Substitutions in a minibinder against a histidine kinase dimerisation domain

The target is a Nitrososphaerota protein, possibly just one domain of it, containing a signal transduction histidine kinase dimerisation/phosphoacceptor domain. The binding site lies near its C-terminal end and is mostly helical, with hydrophobic side chains set among polar and charged ones.

Target sequence: MPVFIDEHFIDADSLNLFKNLINKESESHISTNEMFFNHIQQKLYCILDAPNEQSIRDYHDKFGIKCNLIMQVQQIAFGNQNNSEKLRVIGELAARLAHDLRNPLSVIKNVVEIMESKPRLRIEEKVICYGRLHRAVNRISHQ

Starting binder, 79 residues: SAAFLSRDDIRLLFRAANVLIDFLEDRDDDRRRDRVAELKREVEELADRFNRDDDPDVKRYIAAELLRIMDALIEILQQ

Structure prediction before any mutation:
């Protein structure tokens, strides 16, 4: 499947909305593989698999999102090319991310168990629990 | 990222969201009641879908939505 780069003008406050629209409104013919944001120029660049340029324009038109530029590109890999090395690097990154999530999940579990098992926590104890829960949720969301 | 959460991890997120909802409902705050009820309904709809669908993409979507809902619930709690 051909690979494309497209460009959108989008402010930083709308980035999460754009991501959610793309994730929610997937098409079988188009895959958005990566996004790169330039916060100074307020431009978002997406790497897509699609059959042709027009399909990308039609896809984004459904969301009211305009493409400034669409270019067909070819991915060029650096250094030694083998699938085993790429799979190893991907596996290593996935393992690091899973490990980083483990600590905040343990905090969530401990807080939830305390709150479920105690019918009456003092207000100070509740505030501490909710603070810990908030920080753990933020760590998962922003990792 | 939510992409690496197991099904048991997502069940834990549902439990956490339910604990927050139970606490907010007990506060009997009319100003926030409609918003809390809306978030509760969203959690219930996600739970129903989670129980029906094992697709990894659906799992990732549910996890991300639960985290967003929990942030919203915590924000209400801190007001």
């Amino acid at each position: 499947m051909p690979v494309f780069i497209d460009e959108h003008f989008i402010d930083a406050d709308s980035l999460n909305l754009f991501k959610n629209l793309i994730n929610k409104e997937s098409e079988s013919h188009i895959s958005t593989n990566e996004m790169f944001f330039n916060h100074i120029q307020q431009k978002l660049y997406c790497i897509l698999d699609a059959p042709n340029e027009q399909s990308i324009r039609d896809y984004h038109d459904k969301f009211g999102i305009k493409c400034n530029l669409i270019m067909q590109v070819q991915q060029i890999a650096f250094g030694n090319q083998n699938n085993s090395e790429k799979l190893r690097v991907i596996g290593e990154l996935a393992a690091r991310l899973a490990h980083d999530l483990r600590n905040p999940l343990s905090v969530i579990k401990n807080v939830v168990e305390i709150m479920e098992s105690k019918p009456r926590l003092r207000i100070e104890e509740k505030v501490i629990c909710y603070g810990r829960l908030h920080r753990a949720v933020n760590r998962i969301s922003h990792q | 990222s939510a992409a690496f959460l197991s099904r048991d991890d997502i069940r834990l997120l549902f439990r956490a969201a339910n604990v927050l909802i139970d606490f907010l409902e007990d506060r009997d705050d009319d100003r926030r009641r409609d918003r809390v009820a809306e978030l509760k309904r969203e959690v219930e709809e996600l739970a129903d879908r989670f129980n029906r669908d094992d697709d990894p993409d659906v799992k990732r979507y549910i996890a991300a939505e639960l985290l967003r809902i929990m942030d919203a619930l915590i924000e209400i709690l801190q007001q």

The binder's first helix and the loop before it lie mainly along target Leu105 to Glu116, while its third helix faces target Tyr130 to Ile140. All structures and outcomes here are computed, and no judgement of binding has been checked by experiment. Each design is built on, and compared with, the current lead, initially the starting binder.

Design 1. The binder has isoleucine in place of Asp9, a first-helix residue that rests against target Leu105. The predicted effect is negative, and the model cannot place the binder with confidence. A hydrophobic partner looks natural for leucine, but the aspartate may supply something that isoleucine cannot.

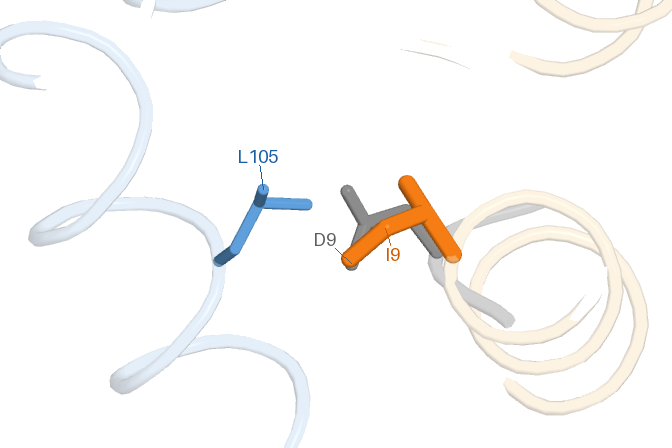
Isoleucine in place of Asp9, overlaid on the earlier pose near target Leu105, with the old side chain gray, the new one orange and target residues blue. In every panel, a dashed line is a polar contact in that particular model; a bond that most other predictions lack is treated as absent in the text.

Design 2. Alanine goes in place of Leu12, which lies against target Ile108 and Lys109, and glutamine in place of Leu67, which meets target Ile140 from the third helix. The modelled interaction gets weaker. No reliable pose emerges, plausibly because both helices give up hydrophobic surface, though the two effects cannot be separated.

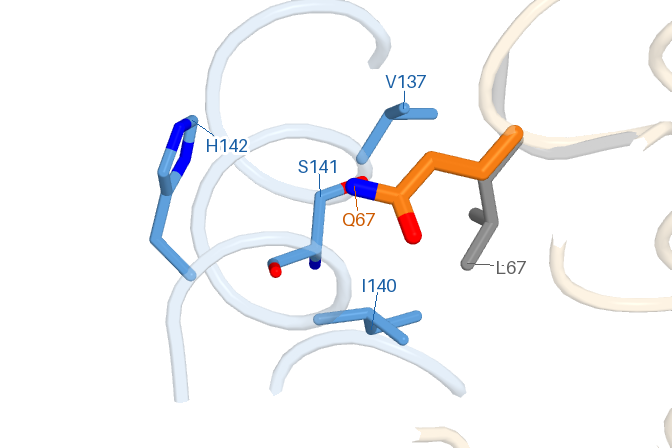
Glutamine in place of Leu67, overlaid on the earlier pose near target Val137, Ile140 and Ser141.

Design 3. This has histidine in place of Phe23, whose ring in the first helix touches target Tyr130. The design is more likely to bind, by the model, and becomes the current lead. His23 keeps that contact, adds a hydrogen bond to Tyr130 and reaches target Met115. Binder Ile74 also meets Tyr130, while Val19 leaves target Glu116. A ring that can both pack and hydrogen bond probably suits the partly polar tyrosine.

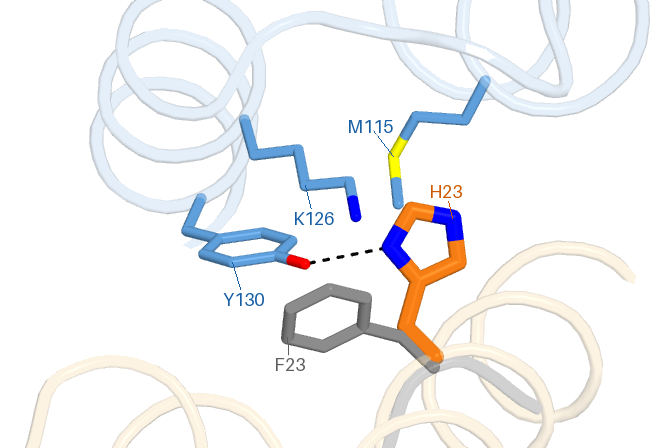
Histidine in place of Phe23, with target Met115, Lys126 and Tyr130.

Design 4. Here leucine stands in place of Ala16, which only grazes target Ile108 and Val112 from the first helix. The predicted effect is about neutral, so the lead stays. Leu16 packs against both and against target Leu133, but binder Leu20 loses Leu133, Met70 loses target Val137, and the His23 hydrogen bond disappears. The added bulk seems to trade old contacts for new ones.

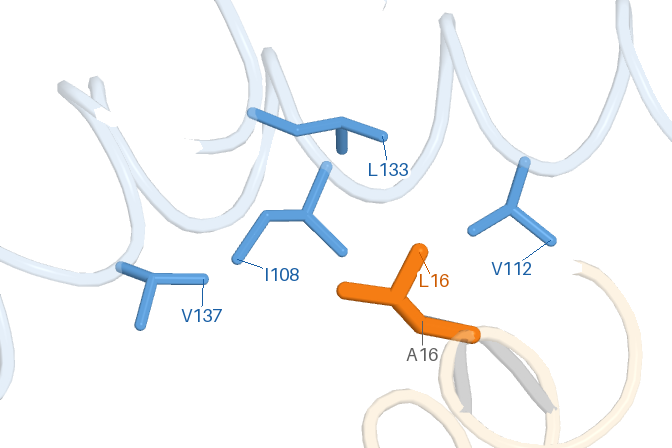
Leucine in place of Ala16, with target Ile108, Val112, Leu133 and Val137.

Design 5. Valine appears in place of Leu5, which touches target Leu105 from the opening loop, and in place of Leu20, which meets target Leu133 from the first helix. The modelled interaction gets much weaker. Val5 makes no lasting contact, and Val20 only brushes target Met115 and Leu133. Valine is probably too short at one or both positions, and contacts gained elsewhere do not compensate.

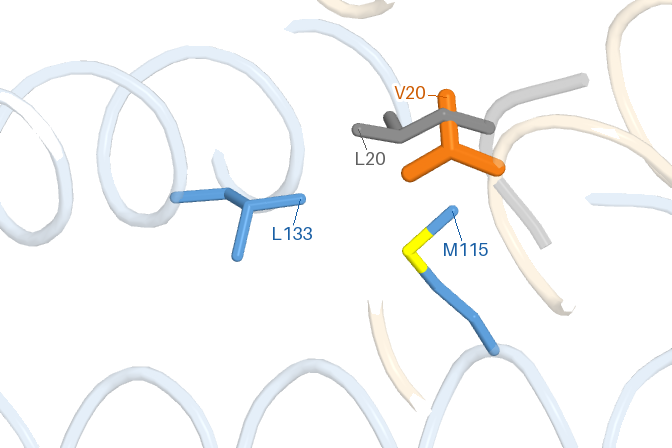
Valine in place of Leu20, with target Met115 and Leu133.

Design 6. The substitution is leucine in place of Asp9, the neighbour of target Leu105. The predicted effect is strongly negative, and the binder's placement is uncertain. Since leucine favours helices, isoleucine's beta branching is unlikely to be the whole story in design 1. Both substitutions remove a negative charge.

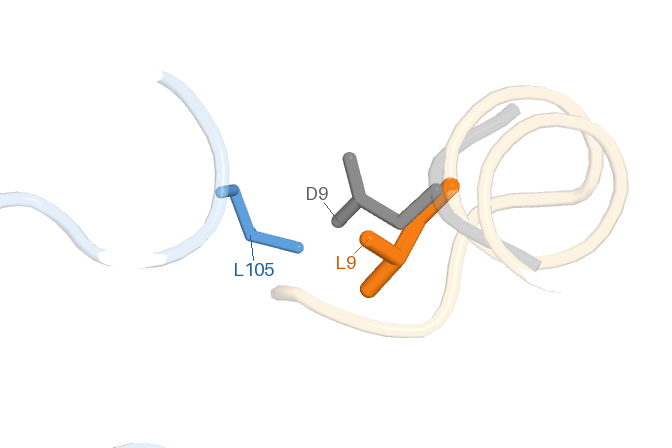
Leucine in place of Asp9, overlaid on the earlier pose near target Leu105.

Design 7. This combines tryptophan in place of Leu12, which contacts target Ile108 and Lys109, with isoleucine in place of Ala16, which skims target Ile108 and Val112. By the model, it is far less likely to bind. No dependable pose is found. Enlarging residues one helical turn apart may crowd the interface, but neither can be singled out.

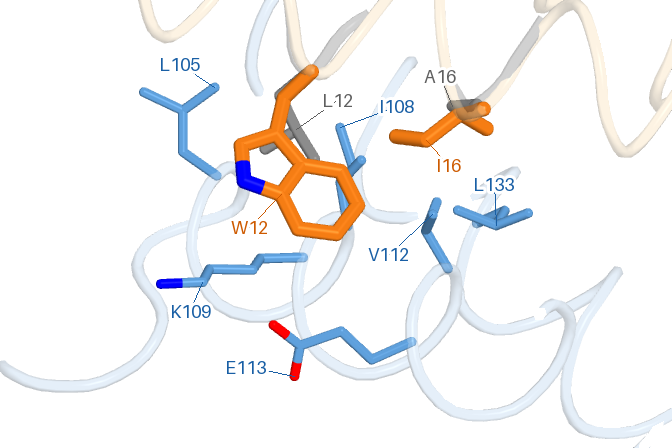
Tryptophan in place of Leu12 and isoleucine in place of Ala16, overlaid on the earlier pose near target Ile108, Lys109 and Val112.

Design 8. Arginine goes in place of Asp22 in the first helix, and serine in place of Val58 in the third; neither old residue has a lasting target contact. The modelled interaction gets stronger, and both substitutions join His23 in the current lead. Arg22 hydrogen bonds to the backbone of target Met115, while Ser58 stays clear of the interface. His23 shifts its hydrogen bond from target Tyr130 to that same backbone and touches target Leu121. Arginine's long reach and ability to donate hydrogen bonds offer a plausible explanation, although serine may also contribute.

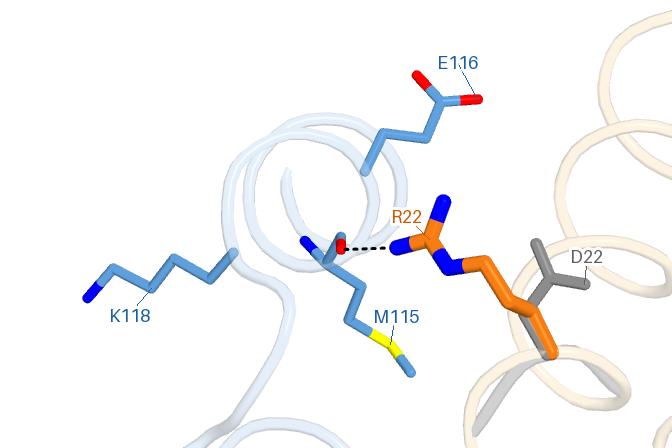
Arginine in place of Asp22, with target Met115, Glu116 and Lys118.

Design 9. The third helix has alanine in place of Asp71, which hydrogen bonds to target His134. The predicted effect is positive, making this the current lead. Ala71 hardly touches target Val137, but the pose shifts. His23 and Ile74 regain their hydrogen bond and packing, respectively, with target Tyr130, while binder Ser1, Phe4 and Val19 lose some contacts. The aspartate may have held the helix in a less favourable position, so a hydrogen bond is not always worth keeping.

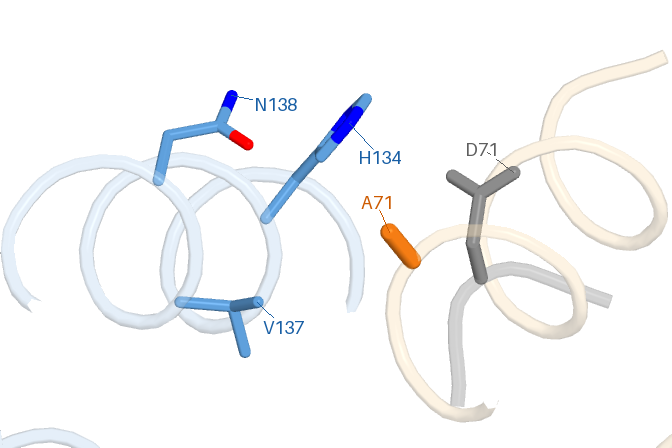
Alanine in place of Asp71, with target His134, Val137 and Asn138.

Design 10. Asparagine stands in place of Asp9, against target Leu105. The design is less likely to bind, by the model. Asn9 still touches Leu105, but binder Leu5 no longer does. Because asparagine has nearly the same shape, the lost charge is the likely cause. Aspartate can stabilise the first turn of a helix and might thereby position the preceding loop.

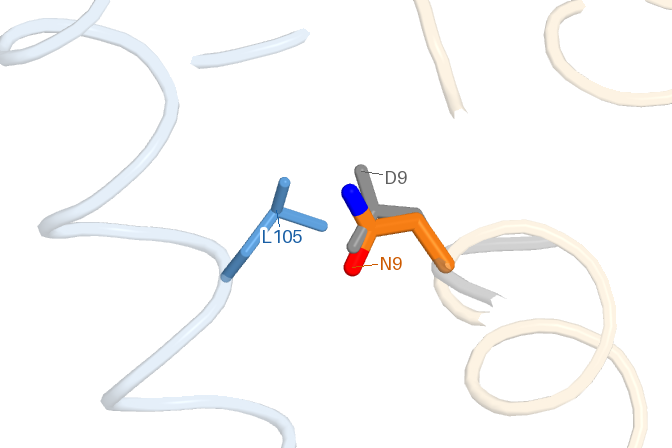
Asparagine in place of Asp9, with target Leu105.

Design 11. This has serine in place of Leu67, which now packs against target Val137 and Ile140. The modelled interaction gets weaker. Ser67 makes only glancing contact with those residues and target Ser141, and binder Ser1 loses its backbone hydrogen bond to target Gln143. A small polar side chain apparently leaves this hydrophobic patch poorly covered.

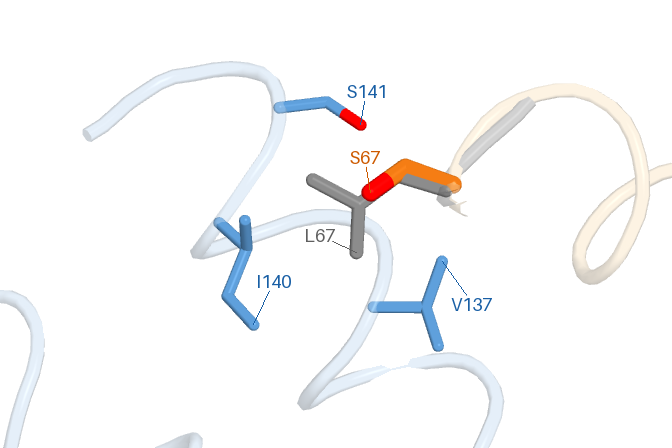
Serine in place of Leu67, with target Val137, Ile140 and Ser141.

Design 12. The first helix takes alanine in place of Leu13, which lightly touches target Ile108, and leucine in place of Ala16, which grazes target Ile108 and Val112. The predicted effect is large and negative. Ala13 has no stable contact. Leu16 packs as in design 4, again with loss of the Leu20 contact and the His23 bond to target Tyr130. Leu16 alone was neutral on an earlier lead, so Leu13 may matter more than its contact suggests, or the pair may be incompatible.

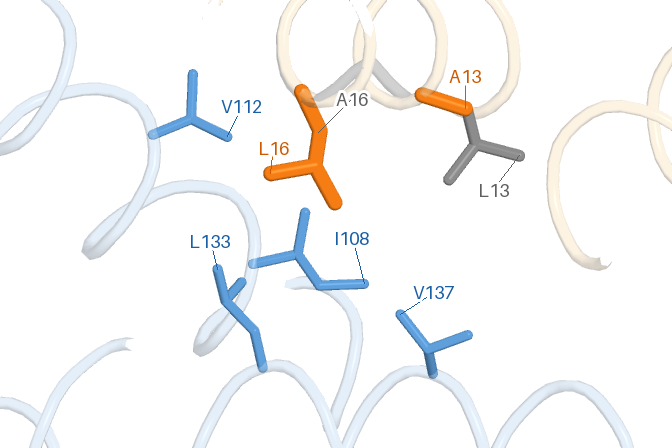
Leucine in place of Ala16 and alanine in place of Leu13, with target Ile108, Val112, Leu133 and Val137.

Design 13. Valine goes in place of Arg15, a first-helix residue that lies across target Val112 and forms a salt bridge with target Glu116. Binding becomes much less likely, by the model. Val15 scarcely reaches Val112, and although binder Arg22 takes up a salt bridge with Glu116, that does not make good the loss. Arg15 probably serves through both its long stem and its charged tip.

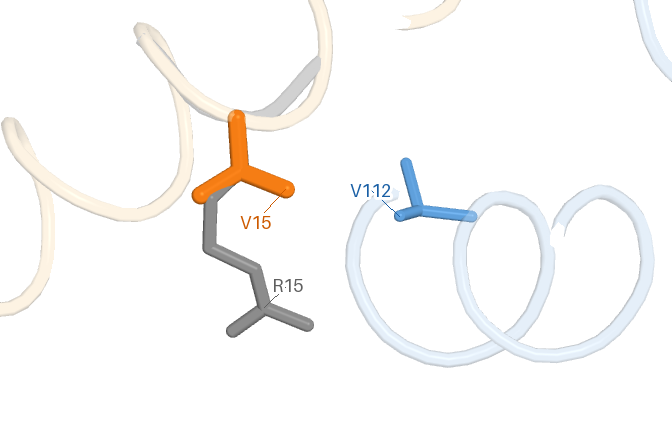
Valine in place of Arg15, with target Val112.

Design 14. The binder has aspartate in place of Leu20, the partner of target Leu133. The modelled interaction gets far weaker, with no trustworthy pose. The likely cost is putting a short, charged side chain against a hydrophobic surface, consistent with the suggestion from design 5 that this position needs leucine's reach.

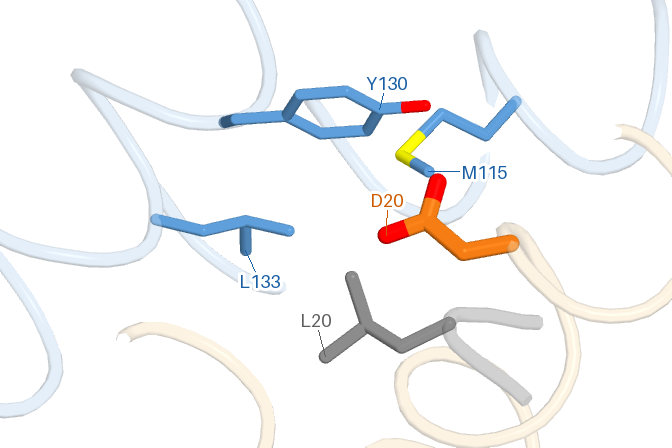
Aspartate in place of Leu20, overlaid on the earlier pose near target Met115, Tyr130 and Leu133.

Design 15. This pairs lysine in place of Asp9, beside target Leu105, with asparagine in place of Glu75, which brushes target His134 from the third helix. The predicted effect is negative. Lys9 retains the Leu105 contact and Asn75 has no consistent one, so the contacts explain little. A preference for negative charge at position 9 would fit, but the second substitution could share responsibility.

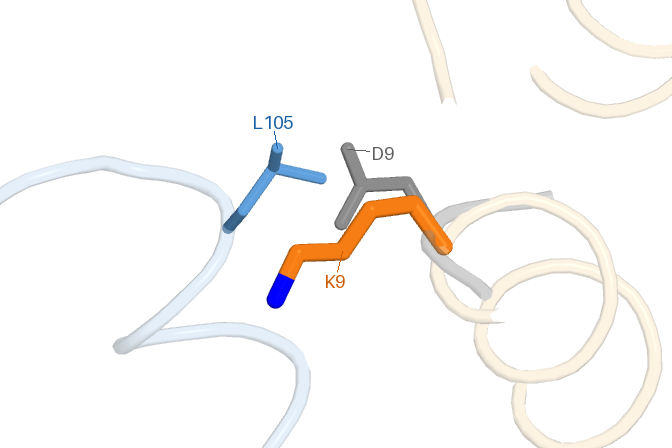
Lysine in place of Asp9, with target Leu105.

Design 16. Serine stands in place of Ala17, a first-helix residue with no persistent target contact. The modelled interaction is essentially unchanged, and the lead is kept. Ser17 also stays off the target, which probably explains why this small change matters so little.

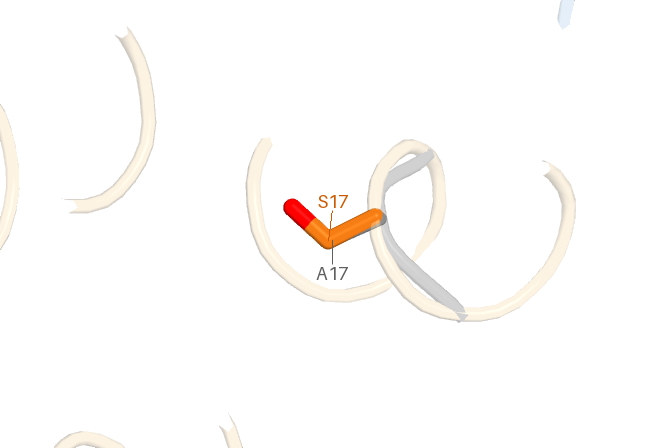
Serine in place of Ala17, with no target residue close enough to be drawn.

The best design overall is design 9, carrying Arg22, His23, Ser58 and Ala71. By the model it is far more likely to bind than the starting binder, and its interface is confidently predicted.

Final sequence: SAAFLSRDDIRLLFRAANVLIRHLEDRDDDRRRDRVAELKREVEELADRFNRDDDPDSKRYIAAELLRIMAALIEILQQ

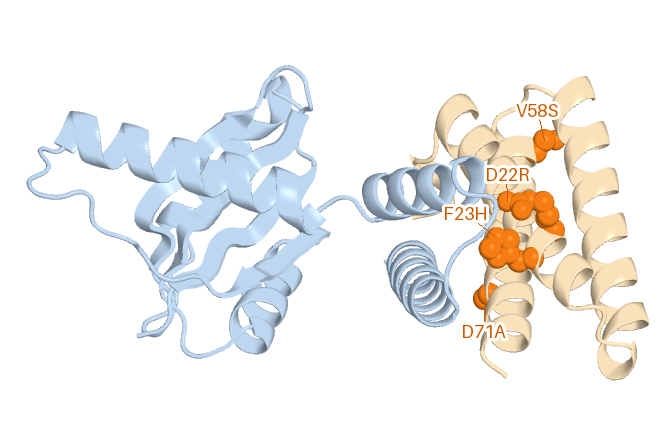
The final complex, with the target pale blue, the binder pale orange and side chains that differ from the start as orange spheres.

The predictions favour a hydrophobic centre with polar contacts at its edges. Binder Leu20 on target Leu133, and Leu67 on target Val137 and Ile140, appear to need sizeable nonpolar side chains. Leu5, Leu12 and Leu13 are worth keeping, though each was changed only alongside another residue. Met70, Ile74 and Leu77 complete the packing from target Tyr130 to Val137, and Gln78 hydrogen bonds to target His134, but these binder positions are untested.

At the edges, the model prefers Arg15 reaching target Glu116, histidine at 23 pairing with target Tyr130, aspartate at 9, and alanine over aspartate at 71. Arg22 at the target's Met115 backbone is favoured in combination with Ser58. The predictions argue against removing the charge of Asp9, shortening Arg15, putting small polar or charged residues at 20 or 67, and enlarging 12 and 16 together.